The target is a DinB-like domain-containing protein from Dictyobacter.

Target sequence: MKQQMLQDFEQAYNRVLRAAQDAFARGVVLPDGWGAWEVVAHLAAWEVEGSQRIPALLAGAGSKDYDTTEFNAGALAQAQGQTFEQVEASFRQAHQRLVSLLDALDARHFNEGGLAHEWVLVSTNHNNEHAQALEEAGA

Starting minibinder: MKDFTRNTPEVRSARVVEEDGKLFVHVIDLKGNLHVYPIKDSGEYDPFAVKIMLIEAVADVIAKQARQ

Co-folded model of the target and the binder:
């Protein structure tokens, strides 16, 4: 379970990064007004968040009450002034840190219903959904 | 909402419920008590955000049960 889930997560990461590189080169703009820069900054912020929340929740921290519209806007504001190359590097770093953390977790957390299982599944689908949107807009 | 229950032996059930256009996470703990977590969003609900809130709510109930 763990190894397959981490492989799927890596595949989704590589897919969205490649889709973003192609979309950036072509100047693609999505229906919501985002381009590749916004998608990569957004995904990087959520993978940073995963690296913080997974250990905290395993340690018994209370729930975090997101307003995700505000979270997403804040992530883009913090990335302001960065080039695409810089947000891409931030995403690579965020992803490497999250994968290193996940790889170190006991495999039981990847059983169905486990915290890592749920977070990795949601994050994998999130990367794939953005990859698909970028790919479709570029076609 | 088509897609949100979460199966774990640490709670009886967890699902997302819509009431009057607003979303809530309903978690029934092992004792049968209902815990309700409003999903706060100042814009349109994002399915990703809903999934994250489901994870957070279940984790919170699990932590609360451990302290009883």
């Amino acid at each position: 379970m763990k190894q397959q889930m981490l492989q799927d997560f890596e595949q989704a990461y590589n897919r969205v990064l490649r889709a973003a590189q192609d979309a950036f080169a072509r100047g693609v703009v999505l229906p919501d007004g985002w381009g590749a820069w916004e998608v990569v900054a957004h995904l990087a912020a959520w993978e940073v968040e995963g690296s913080q929340r997974i250990p905290a929740l395993l340690a018994g921290a209370g729930s975090k009450d997101y307003d995700t519209t505000e979270f997403n806007a804040g992530a883009l504001a913090q990335a302001q002034g960065q080039t695409f190359e810089q947000v891409e590097a931030s995403f690579r770093q965020a992803h490497q840190r999250l994968v290193s953390l996940l790889d170190a977790l006991d495999a039981r957390h990847f059983n169905e219903g486990g915290l890592a299982h749920e977070w990795v599944l949601v994050s994998t689908n999130h990367n794939n959904e953005h990859a698909q949107a970028l790919e479709e807009a570029g076609a | 909402m088509k897609d949100f229950t979460r199966n774990t032996p640490e709670v009886r059930s967890a699902r997302v419920v819509e009431e009057d256009g607003k979303l809530f996470v309903h978690v029934i703990d092992l004792k049968g008590n209902l815990h309700v977590y409003p999903i706060k969003d100042s814009g349109e609900y994002d399915p990703f955000a809903v999934k994250i809130m489901l994870i957070e709510a279940v984790a919170d109930v699990i932590a609360k049960q451990a302290r009883q």

All structures here are models, and each verdict rests on a computed assessment of the interface rather than on measured affinity.

## Round 1

What does E44M+F48L+A59I do to the starting design?

Prediction: The variant badly underperforms in silico, yielding no reliable complex. In the parent, the binder's helical Phe48 rests against target Trp46, Val122 and His126, Ala59 meets target Leu57, and loop residue Glu44 only grazes target Thr69. Leucine may cover the aromatic patch less well than phenylalanine, but any of the three mutations could be responsible.

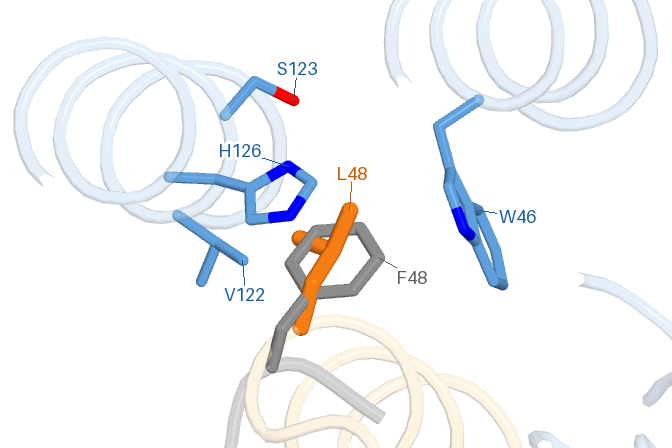
F48L beside target Trp46, Val122 and His126, with the old side chain gray, the new one orange and target residues blue. Here and below, any dashes link polar atoms that lie close in one sampled model; the description keeps to bonds found in a majority of the models.

## Round 2

How does T8S+A49V+M53R compare with the starting design?

Prediction: It comes out ahead and becomes the parent. On the binder's helix, Met53 lay against target Tyr66; Arg53 instead forms a salt bridge with target Asp65 and hydrogen-bonds to Ser63 and the Lys64 backbone. Binder Val49 reaches target Tyr66 as well as Thr68, while Ser8 loosens a loop contact with target Gly113.

Elsewhere, binder Lys40 trades its Asp65 salt bridge for a backbone hydrogen bond, and Arg6 gains a salt bridge to target Glu118. Arginine's fit to the polar target loop and valine's extra packing are plausible contributors, though neither is tested alone.

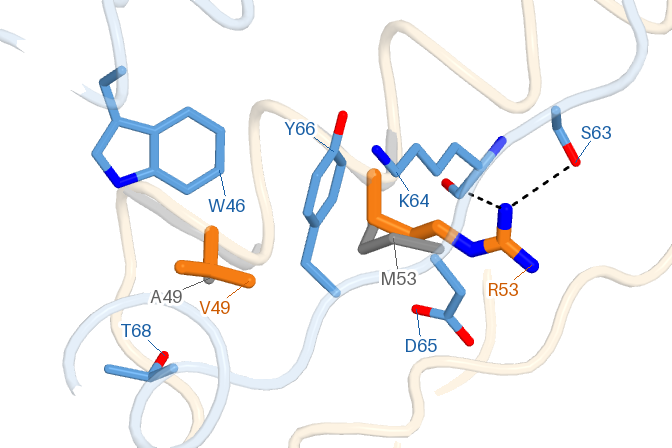
M53R and A49V with target Ser63, Lys64, Asp65, Tyr66 and Thr68.

## Round 3

What follows from E56A+D60Y, both on the binder's helix?

Prediction: The pair is expected to reduce affinity sharply. Binder Glu56 forms a salt bridge with target Arg53 and a hydrogen bond to the Lys64 backbone; alanine keeps only the contact with Leu57. Binder Tyr60 lies against target Ala61 and Gly62, whereas Asp60 met Ser63. The new ring apparently cannot make up for the lost polar interactions.

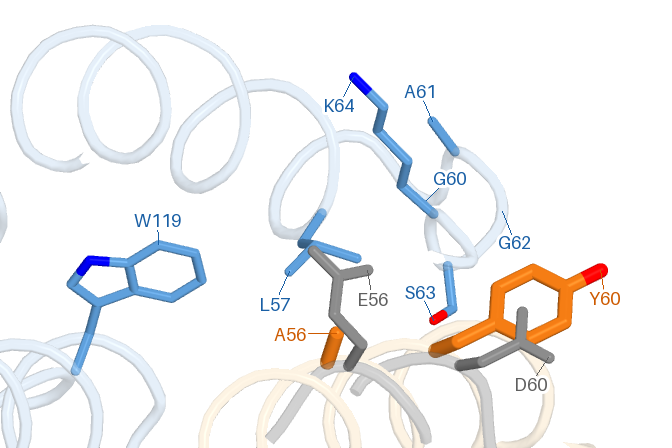
E56A and D60Y near target Leu57, Ala61, Gly62, Ser63 and Lys64.

## Round 4

Where does V49A+A59G stand against the parent?

Prediction: It falls behind in the calculation. Back at alanine, binder residue 49 keeps target Thr68 but loses Tyr66, and binder Gly59 only brushes the Leu57 that alanine sat against. Both mutations remove nonpolar surface, and glycine tends to destabilize helices, so either could explain the decline.

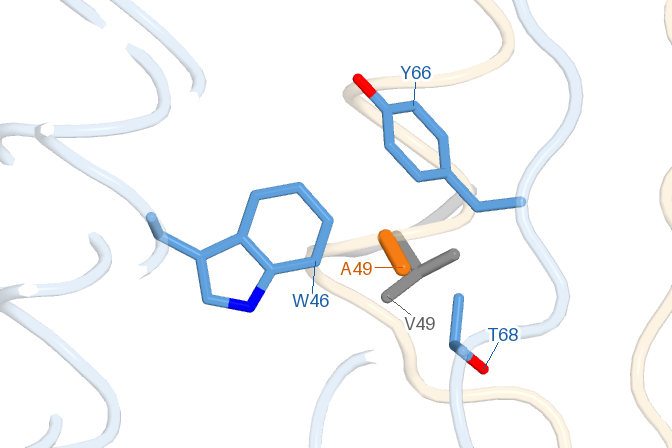
V49A beside target Trp46, Tyr66 and Thr68.

## Round 5

What is the effect of D41E+D46E+F48N?

Prediction: The combination is computed to be highly unfavorable, with no dependable binding mode. The binder's loop aspartates, Asp41 near target Asp67 and Asp46 against Thr68, lengthen but keep their charge. F48N is more drastic, offering a small polar amide to target Trp46, Val122 and His126. It is the likeliest cause, although the effects cannot be separated.

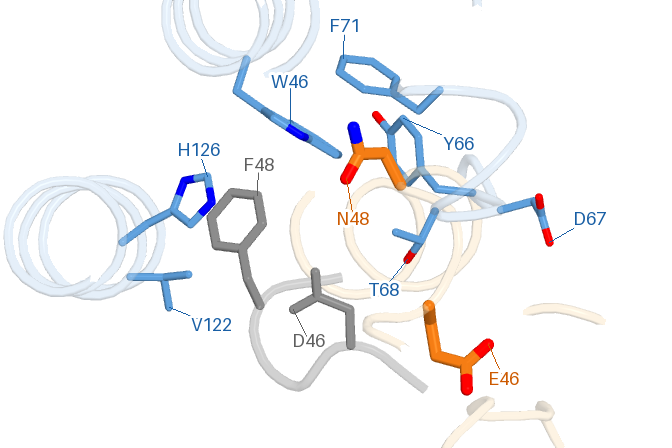
F48N and D46E laid onto the parent's pose, near target Trp46, Thr68, Val122 and His126.

## Round 6

How does the design respond to R6M+A59N?

Prediction: The pair is predicted to boost binding, and both mutations carry forward into a new parent. In a binder loop, Met6 stays against target Gly113 and Glu118 but gives up arginine's hydrogen bond and salt bridge. Binder Asn59 only skims target Leu57 and Leu115, while neighboring Asp60 gains a hydrogen bond to the target's Ser63 backbone.

These contacts do not readily explain the gain. They do suggest that the Glu118 salt bridge is dispensable.

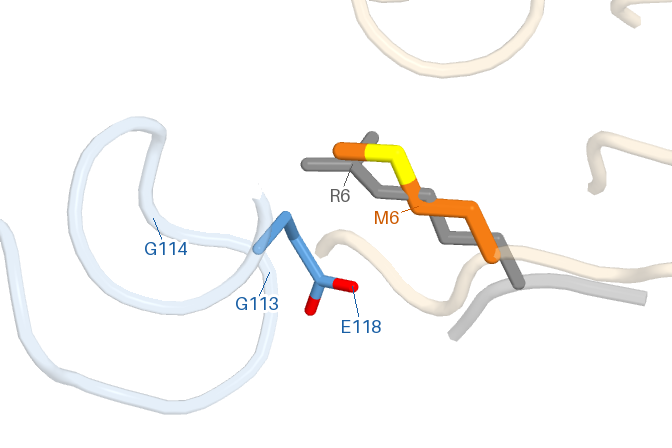
R6M beside target Gly113 and Glu118.

## Round 7

What happens with P38S+S42Y+K51I?

Prediction: The variant comes out far behind, and the model cannot place it with confidence. Binder Ser42 hydrogen-bonds to target Asp67 and the Thr69 backbone, a close-range role that bulky tyrosine may be unable to fill. The binder also loses strand residue Pro38, at the fringe of target Asp65, and helical Lys51, against Val122, so the cause remains uncertain.

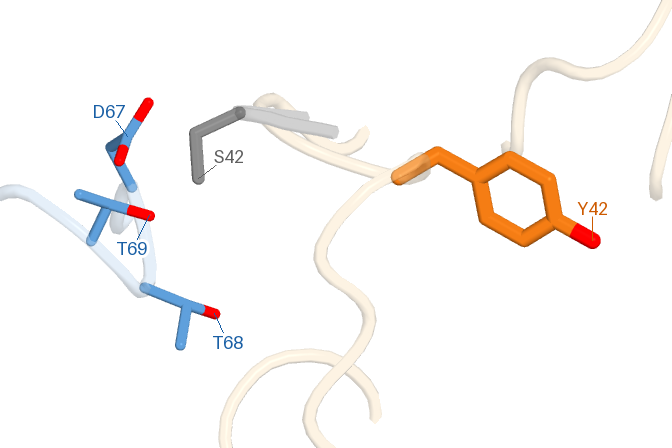
S42Y laid onto the parent's pose, beside target Asp67, Thr68 and Thr69.

## Round 8

What difference does K51R+N59S make?

Prediction: The variant is roughly level with the parent in silico, and the parent is kept. Binder Arg51 preserves lysine's charge and its contact with target Val122. Binder Ser59 settles against target Leu57, which asparagine hardly reached, while Asp60 loses its hydrogen bond to the Ser63 backbone. Both positions seem to tolerate these modest changes.

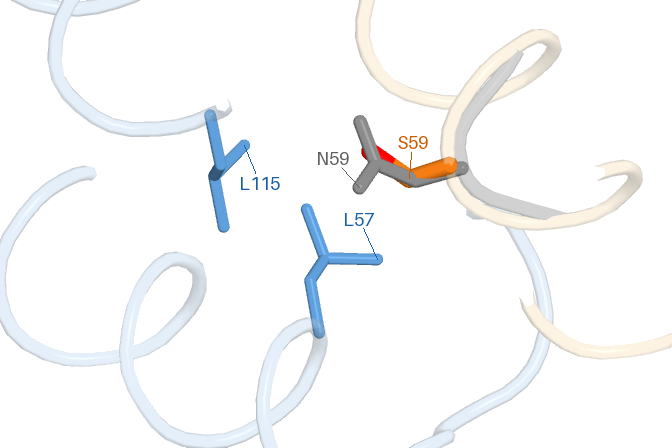
N59S near target Leu57 and Leu115.

## Round 9

How does N7H+E56M+D60S fare?

Prediction: It is predicted to diminish binding greatly. Binder His7 keeps the backbone hydrogen bond to target Gly113 and adds contact with Glu112, and Ser60 still hydrogen-bonds to target Ser63. Binder Met56 nestles among target Arg53, Leu57, Ser63, Tyr66 and Trp119, but loses glutamate's salt bridge and hydrogen bond. As in round 3, both acids go together; nonpolar contact appears to be a poor substitute for them.

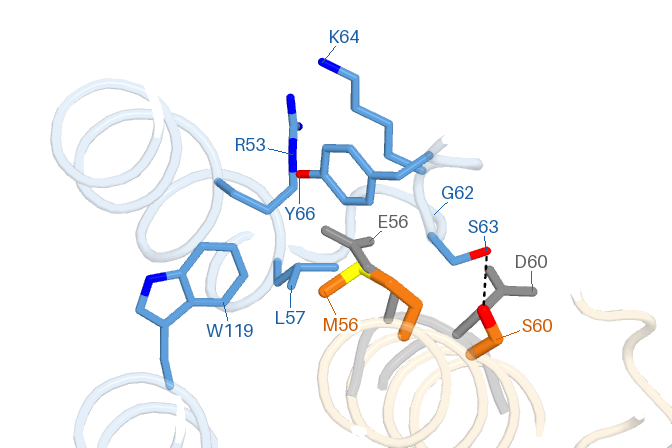
E56M and D60S among target Arg53, Leu57, Ser63, Tyr66 and Trp119.

## Round 10

What does I39H+K40M+I55H change?

Prediction: It underperforms by a wide margin in silico, leaving no trustworthy complex. The binder's helical Ile55 lies against target Glu118 and Trp119, where a polar imidazole may fit poorly. In a binder loop, Lys40 runs along target Asp65, Tyr66 and Asp67, and methionine removes a positive charge beside those acids. Binder Ile39 is marginal to the interface but could matter for folding.

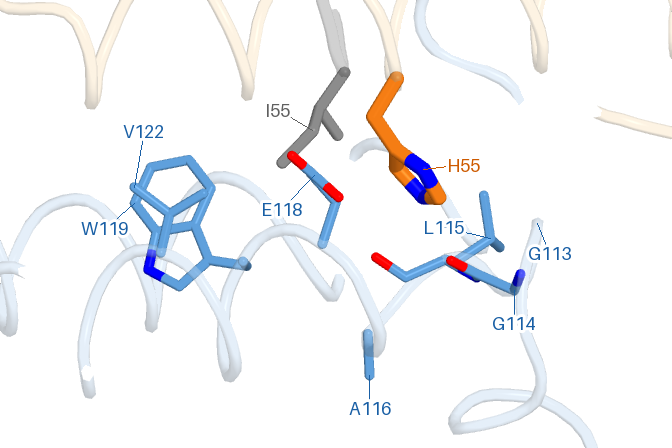
I55H near target Leu115, Glu118, Trp119 and Val122.

## Round 11

What is the outcome of V49L+R53S+N59M?

Prediction: The set is computed to be unfavorable. Binder Leu49 adds target Asp67 to valine's contacts, and Met59 lies more firmly against target Leu57 and Leu115. Binder Ser53, however, has no lasting contact, forfeiting arginine's bonds to target Ser63, Lys64 and Asp65. That loss probably outweighs the added packing and a new salt bridge from binder Lys40 to target Glu70.

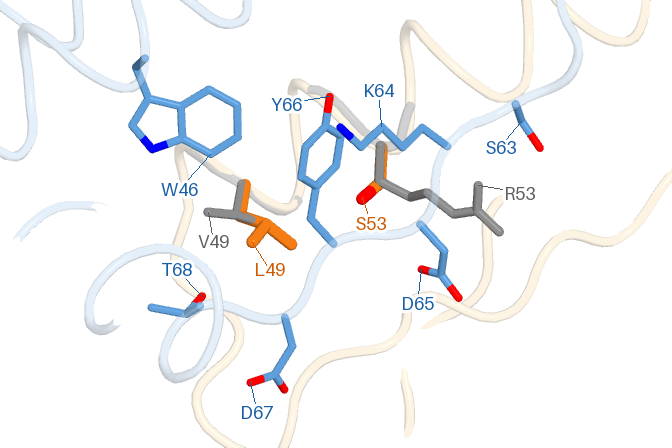
V49L and R53S along target residues Ser63 to Thr68.

## Round 12

How does I39M+I55K compare with the parent?

Prediction: A steep drop in affinity is expected, and no convincing pose emerges. Binder Lys55 might seem a partner for target Glu118, but it replaces a branched hydrophobic side chain resting on Trp119, and partly burying a charge is costly. As in round 10, binder Ile39, at the edge of target Asp65, changes too, so Ile55's role remains an inference.

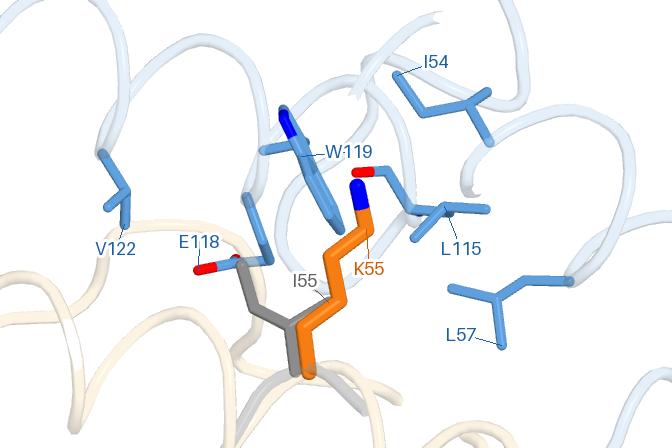
I55K laid onto the parent's pose, near target Glu118, Trp119 and Val122.

## Round 13

What results from K40E+E56H?

Prediction: The variant trails far behind in the calculation and has no well-defined binding mode. Binder Glu40 would bring negative charge alongside target Asp65 and Asp67. Binder His56 lacks the carboxylate that paired with target Arg53. Both mutations plausibly spoil the charge match between the proteins.

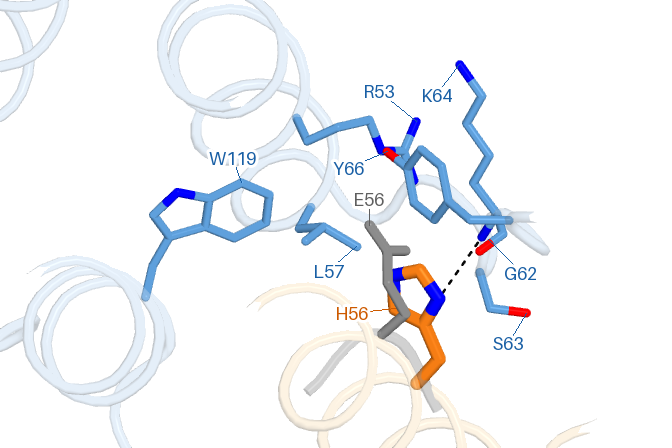
E56H near target Arg53, Leu57, Lys64 and Tyr66.

## Round 14

What does the model make of S42R+I52W+N59V?

Prediction: The combination is computed to be strongly unfavorable. The binder's helical Ile52 fits among target Trp46, Tyr66, Trp119 and Val122. Tryptophan reaches further, to Glu49, Gly50 and Arg53, but leaves Val122, and binder Ile55 loses Trp119, suggesting that the large ring disturbs the fit. Binder Arg42 also drops serine's hydrogen bonds to target Asp67 and Thr69. Closer contact between binder Val59 and target Leu57 and Leu115 does not compensate.

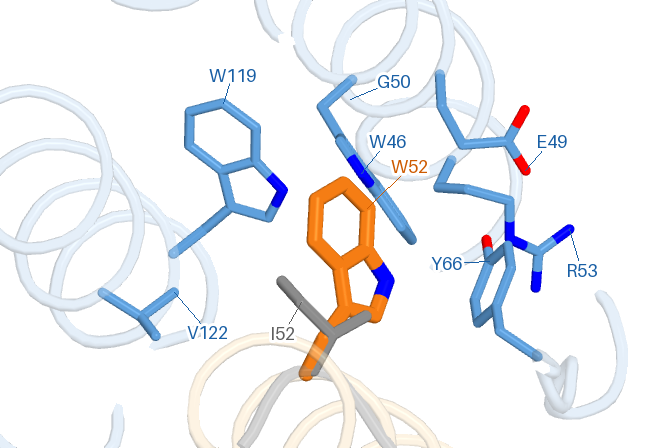
I52W among target Trp46, Glu49, Arg53, Tyr66, Trp119 and Val122.

## Round 15

Where does M6N+F48N+I55K leave the design?

Prediction: It is far behind the parent in silico, without a credible complex. Three nonpolar binder side chains turn polar: Met6 by target Gly113 and Glu118, Phe48 by Trp46 and Val122, and Ile55 by Trp119. Together with rounds 5 and 12, this suggests that the target's nonpolar patch needs hydrophobic partners.

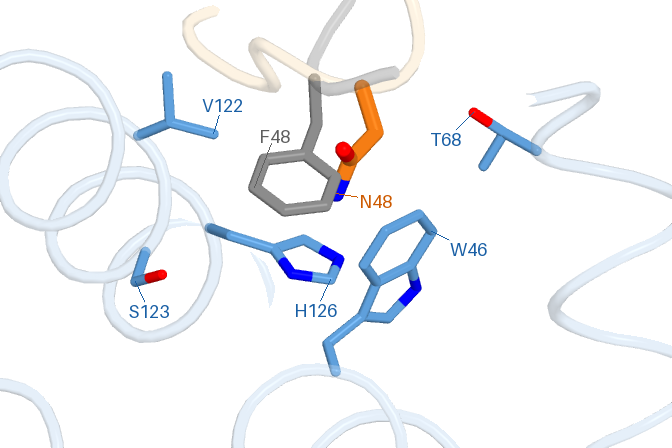
F48N beside target Trp46, Val122 and His126.

## Round 16

What comes of Y37F+D46E+R53P?

Prediction: The set is predicted to diminish binding severely, and its placement is uncertain. Proline at binder position 53 cannot reproduce arginine's bonds to target Ser63, Lys64 and Asp65, and is likely to distort the helix. The changes to binder Tyr37, on a strand against target Ser63, and Asp46, against Thr68, are milder, though their share is unknown.

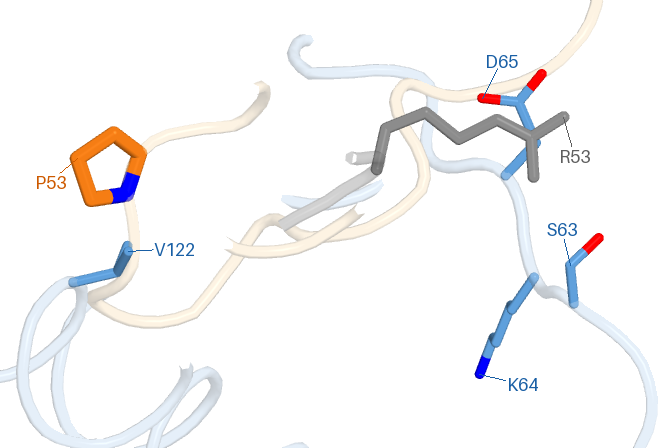
R53P laid onto the parent's pose, near target Ser63, Lys64 and Asp65.

## Round 17

How does K40E+F48Y+V49H perform?

Prediction: It underperforms heavily in silico, with no reliable pose. Binder Glu40 again risks repulsion from target Asp65 and Asp67. Binder Tyr48 adds a hydroxyl to the ring facing target Trp46, Val122 and His126, and His49 puts a larger, polar group where valine met Tyr66 and Thr68. Since K40E also features in round 13's decline, this says little about tyrosine itself.

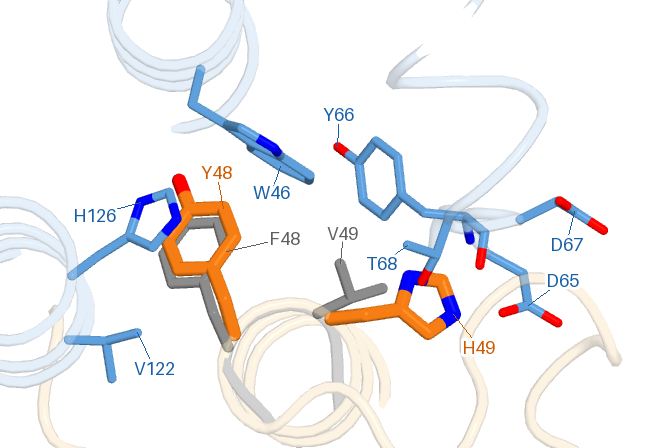
F48Y and V49H laid onto the parent's pose, near target Trp46, Tyr66, Thr68, Val122 and His126.

## The resulting design

The best design overall is the parent from round 6, carrying R6M+T8S+A49V+M53R+A59N. It comes out far ahead of the start in the prediction, with a confidently modelled interface.

Final sequence: MKDFTMNSPEVRSARVVEEDGKLFVHVIDLKGNLHVYPIKDSGEYDPFVVKIRLIEAVNDVIAKQARQ

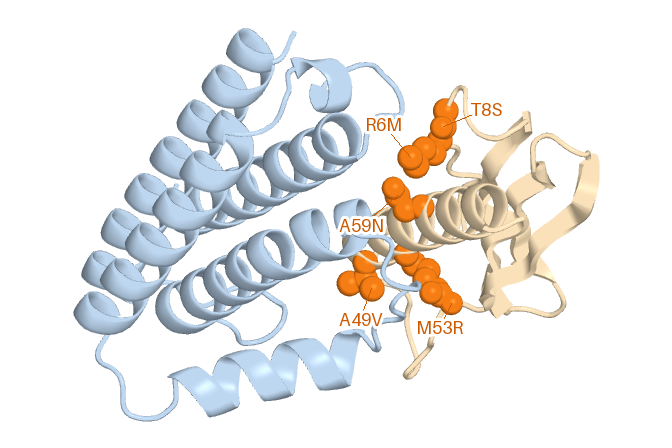
The final complex, with the target pale blue, the binder pale orange and side chains that differ from the start as orange spheres.

## What the predictions favor

Because mutations always come in groups, preferences at single positions are inferred. The predictions favor a binder helix with hydrophobic Phe48, Val49, Ile52 and Ile55 covering target Trp46, Tyr66, Trp119 and Val122. Around it they favor matched charges: binder Arg53 with target Asp65, binder Glu56 with target Arg53, and binder Lys40 beside target Asp65 and Asp67. Short polar side chains at binder positions 42 and 60 supply hydrogen bonds to the target's Ser63 to Thr69 stretch. Binder position 6 accommodates methionine, 51 lysine or arginine, and 59 asparagine or serine.

The predictions argue against polar or charged groups on the hydrophobic face, bulky replacements at binder positions 42 and 52, an acid at 40, proline in the helix, and trading the salt bridges of binder Arg53 and Glu56 for extra packing.